User: The target is the KH-like domain of the GTPase Der from Parasynechococcus marenigrum: RRVSTSVVNEVLKEALSWRSPPTTRGGRQGRLYYGTQVASRPPSFTLFVNDPKLFGDTYRRYVERQIREGLGFDGTPVKLYWRGKQ

The starting binder is a nanobody: EVQLVESGGGTVQPGGSLRLSCEVSGTFFRILSMGWDRQAPGKQRELVATIASDGGLEYADSVKGRFAISRDKDKNTVYLEMNNLKPEDTAVYYCDVLTVNTITGGAAWSWGQGTQVTVSS

Modelled complex:
Amino acid sequence: RRVSTSVVNEVLKEALSWRSPPTTRGGRQGRLYYGTQVASRPPSFTLFVNDPKLFGDTYRRYVERQIREGLGFDGTPVKLYWRGKQ
Amino acid sequence: EVQLVESGGGTVQPGGSLRLSCEVSGTFFRILSMGWDRQAPGKQRELVATIASDGGLEYADSVKGRFAISRDKDKNTVYLEMNNLKPEDTAVYYCDVLTVNTITGGAAWSWGQGTQVTVSS
């Protein structure tokens, strides 16, 4: 199943509004610019961010859960690829 | 796809100022983020400053208080005002942009060819 890019980004915006990424020791905070679905089997999404290192494992699992639940993929493995400037 | 044209680099004395410009052109694109990176000889490219489409700002610690990023949304142009320049600011400065193609929905980072900034007495 494919989901429109606008719906993906609506779910991501909602997820980030409920729980922001933690701010690191240097005062840097993760920023998510855009998400898009890149595969269907399994549902896979690329998330364009300022720096993937600013998104720790706990926060990545939170976003993964929000996508799975918000887009109706309950019980389905979902893959997220976190992409920055490299 | 988009094209980036940088300008404003040059040689200045320590304590001097420069203003870099980068114009983004092309068709069927929307800008999500614009910024500047730099690379000094023998060093890795590093973040200098970023401005997101929502106005969010990010600066490297080494330039905070001395550099200011801004953009002109009407011209798809990003600027870097560089003040109180130091020899360690010597580098090639690259404009970068994250765009989405409005036809395909695909997103990509793009970089300019770079403009040299040299700070020496």

Where do they meet?

Reply: The site centres on the target's strand residues Tyr33, Tyr34 and Phe48, covered mainly by the binder's CDR3 loop. Two positive target loop residues form salt bridges: Lys85 with binder Asp37 and Asp96, and Arg28 with binder Glu58. Numbering runs sequentially along each chain, without an antibody scheme. All structures and outcomes here are computational predictions about the interface, not measurements.

User: Is the G105D candidate a stronger binder?

Reply: Yes, it is predicted to be stronger. Gly105 in CDR3 offers only a backbone hydrogen bond to target Tyr34. Aspartate keeps that bond while touching and hydrogen bonding to Thr5 on a target helix, which probably explains the gain. This becomes the parent sequence.

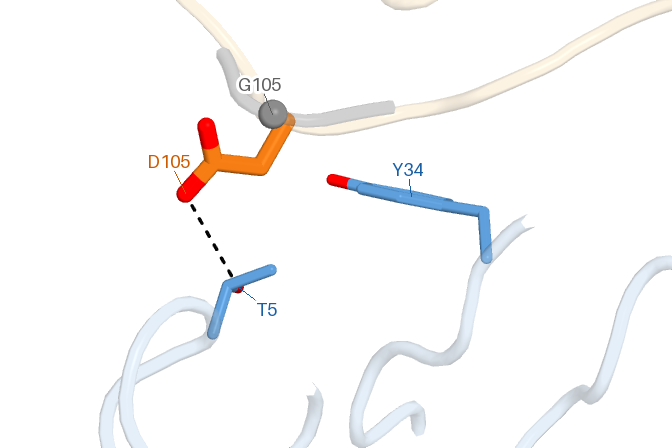
G105D beside target Thr5 and Tyr34, with the old residue gray, the new one orange and the target's residues blue. Throughout, dashed lines are the polar contacts of just the one model drawn; the discussion ignores those that don't recur across predictions.

User: How would binding shift with D105I?

Reply: It is predicted to weaken. Isoleucine retains the backbone bond to target Tyr34, but its nonpolar side chain cannot hydrogen bond, and contact with target Thr5 disappears. Binder Ala52 also loses target Tyr33.

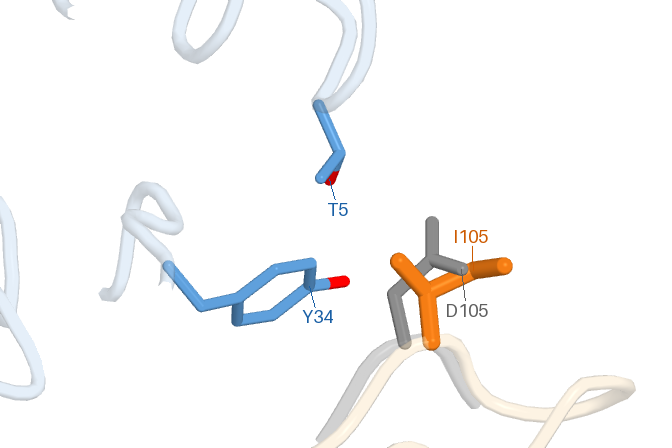
D105I with target Thr5 and Tyr34.

User: Should I expect A107W to leave binding intact, or change it?

Reply: Expect a large change for the worse. Ala107 in CDR3 rests against target Tyr34 and Phe48, and with tryptophan no reliable binding arrangement emerges. The double ring is probably too big for that space.

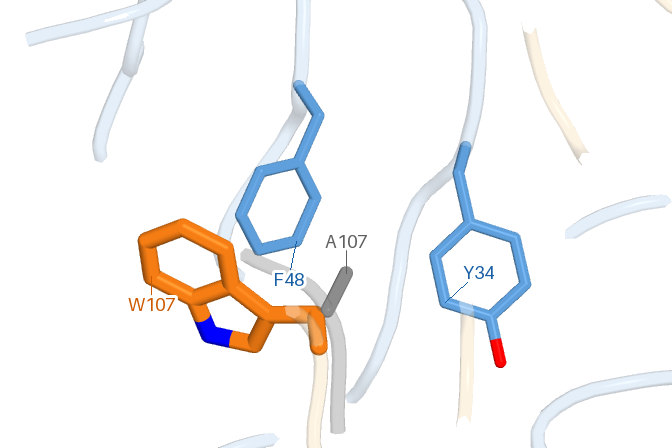
A107W with target Tyr34 and Phe48.

User: Describe how A107P binds compared with the parent sequence.

Reply: Much more weakly, as modelled. Proline still contacts target Tyr34 and Phe48, but binder Asp105 loses its hydrogen bond to target Thr5. Proline's restricted backbone may distort this stretch of CDR3.

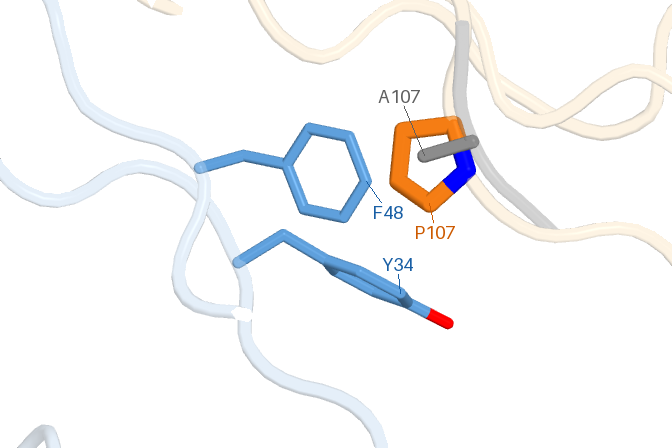
A107P with target Tyr34 and Phe48.

User: Does L98K bind less or more avidly than the parent sequence?

Reply: Far less avidly, by prediction. Leu98 in CDR3 lies against target Tyr33 and Phe48, and the lysine candidate cannot be placed with confidence. Burying a charge between those rings is likely costly.

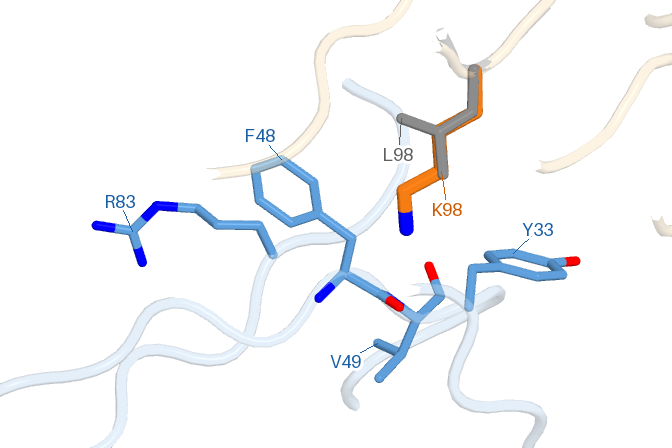
L98K overlaid on the parent's pose, with target Tyr33 and Phe48.

User: Is a candidate with D105G and W109F a stronger binder?

Reply: No, it is predicted to be much weaker, and its placement is uncertain. Glycine removes the side chain that bonds to target Thr5. Phenylalanine shrinks CDR3's Trp109, which in the parent spans target Tyr33, Phe48, Arg83, Gly84 and Lys85. Both mutations could contribute.

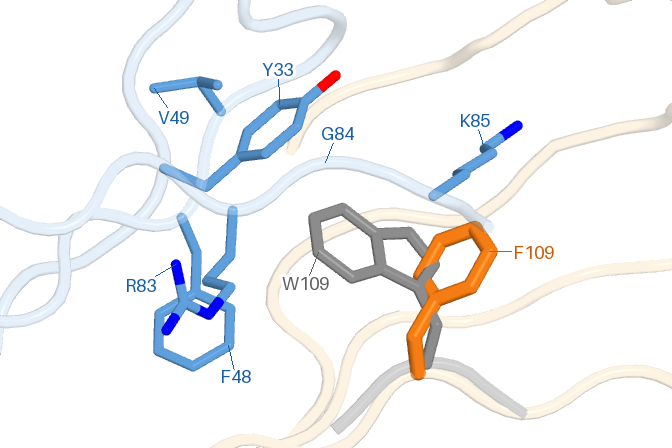
W109F overlaid on the parent's pose, with target Tyr33, Phe48, Gly84 and Lys85.

User: How would binding shift if the binder took on D105S?

Reply: It is expected to weaken. Serine still touches target Thr5 and keeps the backbone bond to target Tyr34, but the hydrogen bond to Thr5 is gone. That suggests the bond matters beyond simple contact.

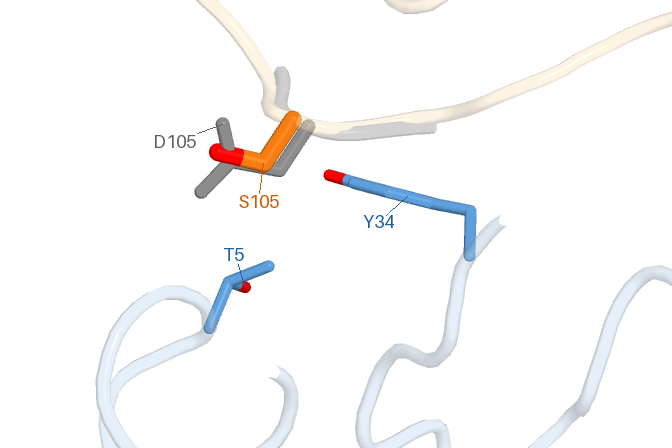
D105S with target Thr5 and Tyr34.

User: Would D96V with D105E leave binding intact?

Reply: Predicted binding changes greatly for the worse. Valine removes the salt bridge from CDR3's Asp96 to target Lys85, and the longer glutamate holds neither target Thr5 nor Tyr34. The binder shifts position, and its Ala52 leaves target Tyr33. The two mutations' effects cannot be separated.

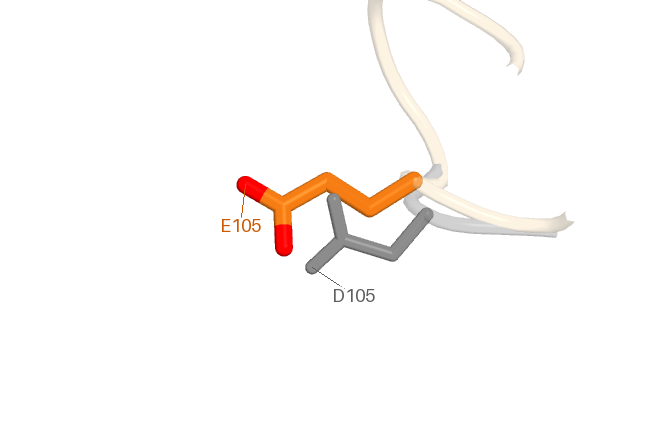
D105E with the old binder overlaid on the new pose and no target residue near enough to draw.

User: How does D96Q with V100Y compare with the parent sequence?

Reply: It is modelled to bind far more weakly. Neutral Gln96 only grazes target Lys85, giving up the salt bridge. Tyr100 in CDR3 contacts target Tyr34 as valine does, but binder Asp105 loses its backbone bond to that residue. Lost charge and added bulk may both hurt.

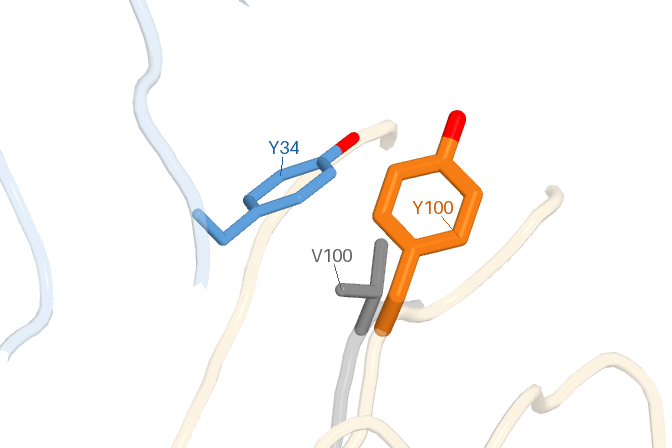
V100Y with target Tyr34.

User: Does L98Y bind less or more avidly?

Reply: Far less avidly, according to the prediction. Leucine's fit against target Tyr33 and Phe48 gives way to an uncertain complex. Tyrosine's rigid ring and hydroxyl may not suit that space.

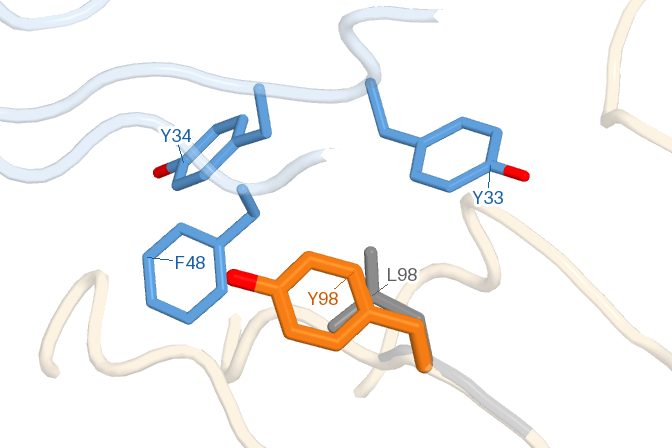
L98Y overlaid on the parent's pose, with target Tyr33, Tyr34 and Phe48.

User: Is E58R a stronger binder?

Reply: No, its computed binding is much weaker. Glu58 in CDR2 forms a salt bridge with target Arg28 and a hydrogen bond with target Asn50. Arginine yields no dependable complex, plausibly because two positive charges would face each other.

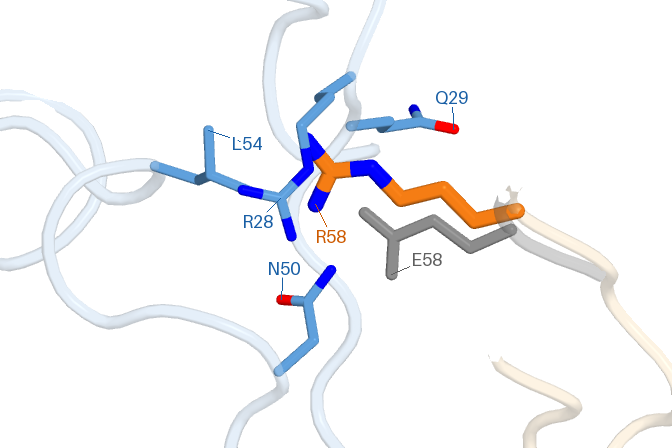
E58R overlaid on the parent's pose, with target Arg28, Gln29 and Asn50.

User: How would binding shift with E58Q and W109F together?

Reply: It is predicted to weaken sharply. Gln58 loses both the salt bridge and the hydrogen bond, merely brushing target Arg28, Gln29 and Asn50. Phe109 keeps target Phe48, Gly84 and Lys85 but gives up Tyr33 and Arg83. Either set of losses could matter.

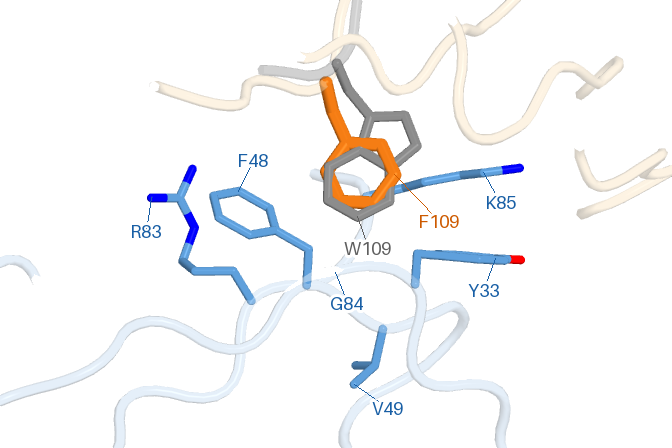
W109F with target Tyr33, Phe48, Arg83, Gly84 and Lys85.

User: Should I expect L98W to leave binding intact, or change it?

Reply: Expect it to become much worse. Tryptophan keeps target Tyr33 and Phe48 and adds Val49 and Gly84, while binder Leu32 gains target Tyr33. However, binder Ala107 loses target Tyr34, and binder Trp109 loses target Tyr33 and Gly84. The larger ring seems to gain its contacts at its neighbours' expense.

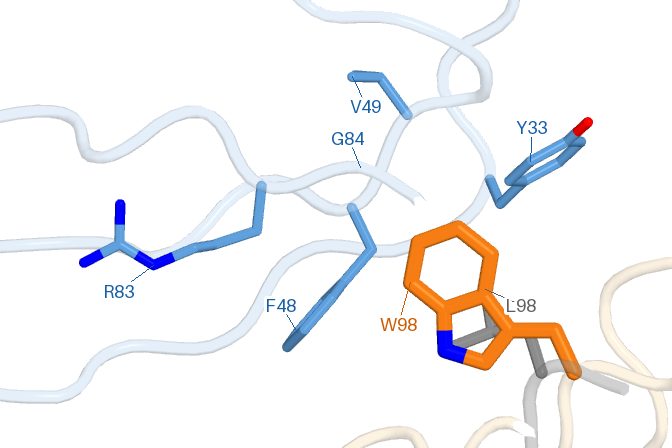
L98W with target Tyr33, Phe48, Val49 and Gly84.

User: Describe how L98I binds compared with the parent sequence.

Reply: Far more weakly, as modelled, with no settled position on the target. Isoleucine matches leucine in size and is also hydrophobic, but it branches nearer the backbone. The fit against target Tyr33 and Phe48 therefore appears to depend on shape.

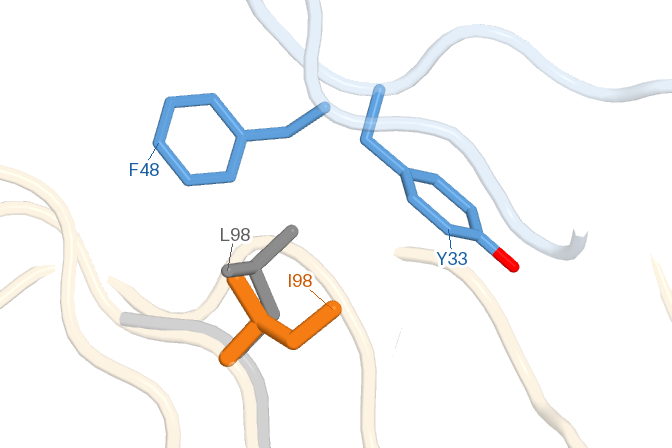
L98I overlaid on the parent's pose, with target Tyr33 and Phe48.

User: Does S33L with D105S bind less or more avidly?

Reply: Less avidly, by prediction. Leu33 in CDR1 touches target Tyr33 as serine does, but binder Ala52 and Trp109 both lose that ring. Ser105 again lacks the hydrogen bond to target Thr5. Since D105S alone is already unfavourable, the part played by S33L is unclear.

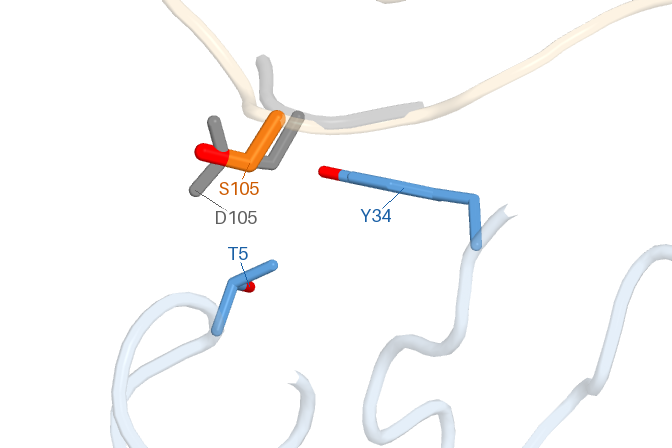
D105S with target Thr5 and Tyr34.

User: Is a candidate with G56E and D105G stronger?

Reply: No, it is predicted to be much weaker. Glu56 in CDR2, like glycine, only skims target Arg31 and forms no salt bridge. Gly105 gives up target Thr5, and binder Ala52 loses target Tyr33. Undoing G105D probably contributes, though the contacts don't clearly explain the size of the drop.

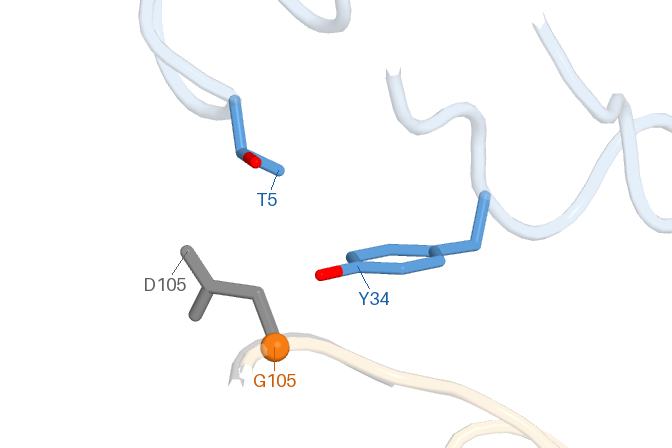
D105G with target Thr5 and Tyr34.

User: How would binding shift with D96E and L98P?

Reply: It is expected to weaken greatly, and no trustworthy complex emerges. Glutamate keeps the charge that pairs with target Lys85 but lengthens the side chain. Proline replaces the leucine that covers target Tyr33 and Phe48, and it constrains the backbone. Either could disrupt the fit.

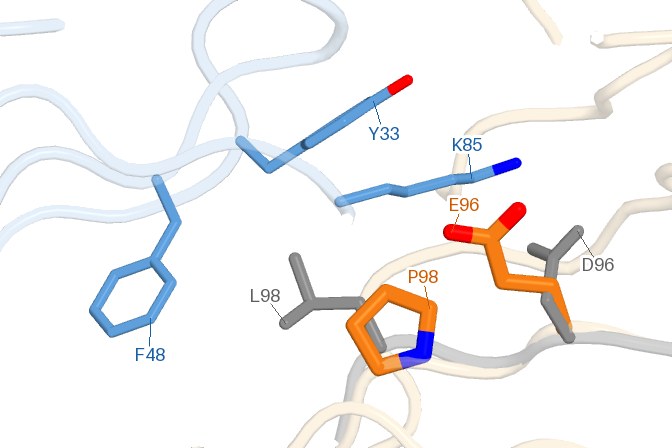
L98P and D96E overlaid on the parent's pose, with target Tyr33, Phe48 and Lys85.

User: Would L57I with A107S leave binding intact?

Reply: Computed binding changes much for the worse, and the binder's placement is unresolved. Leu57 in CDR2 hardly reaches target Arg31, whereas binder Ala107 sits on target Tyr34 and Phe48. A hydroxyl may be unwelcome against those rings, but neither mutation is tested alone.

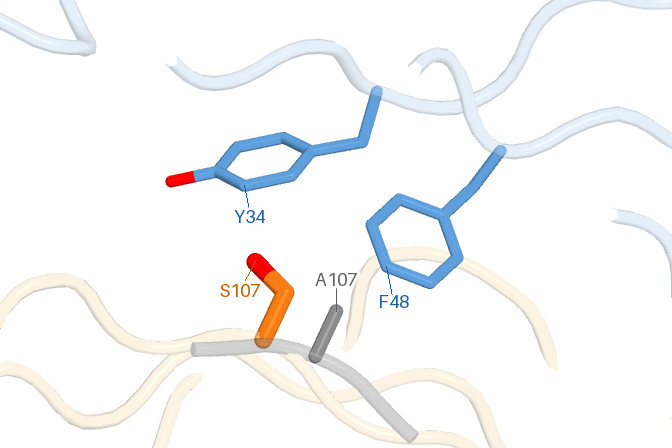
A107S with target Tyr34 and Phe48.

User: How does S33T with G56W compare with the parent sequence?

Reply: It is predicted to bind more tightly. Where Gly56 scarcely meets target Arg31, tryptophan lies against target Arg31, Tyr33 and Asn50. Binder Thr33 keeps serine's contact with target Tyr33, though binder Ala52 loses its own. A broad aromatic ring suits arginine and tyrosine neighbours and may explain the gain, but the credit belongs to the pair. Both mutations join the parent sequence.

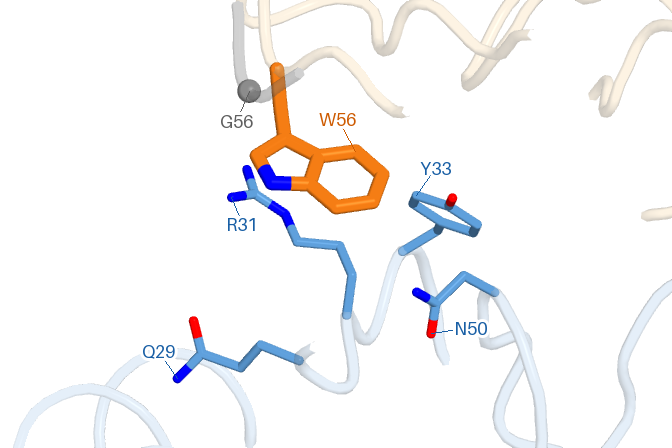
G56W with target Gln29, Arg31, Tyr33 and Asn50.

User: Which design is best overall?

Reply: The one carrying S33T, G56W and G105D, which is predicted with a confident interface and far better binding than the start: EVQLVESGGGTVQPGGSLRLSCEVSGTFFRILTMGWDRQAPGKQRELVATIASDGWLEYADSVKGRFAISRDKDKNTVYLEMNNLKPEDTAVYYCDVLTVNTITDGAAWSWGQGTQVTVSS

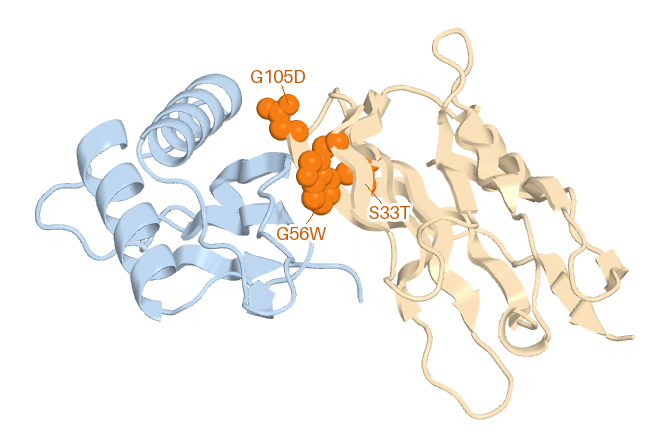
The final complex, with the target pale blue, the binder pale orange and the side chains changed by S33T, G56W and G105D as orange spheres.

User: What does this target want from a binder?

Reply: The predictions favor a closely fitted hydrophobic cover over target Tyr33, Tyr34 and Phe48. On the binder, that means leucine at 98, a small alanine at 107 and support from Leu32, Val100 and Trp109, although Trp109 is replaced only alongside other mutations.

Around that core, they favor acidic binder residues: Asp37 and Asp96 for target Lys85, Glu58 for target Arg28, and Asp105 to hydrogen bond with target Thr5. In the best design, binder Asp54 also forms a salt bridge with target Arg31, and the binder's Thr33 and Trp56 both meet target Tyr33.

They argue against reversing the charge at binder position 58, losing the hydrogen bond at 105, putting tryptophan or proline at 107, or replacing Leu98, even with isoleucine. Candidates that neutralize Glu58 or Asp96 also fare badly, though each carries a second mutation.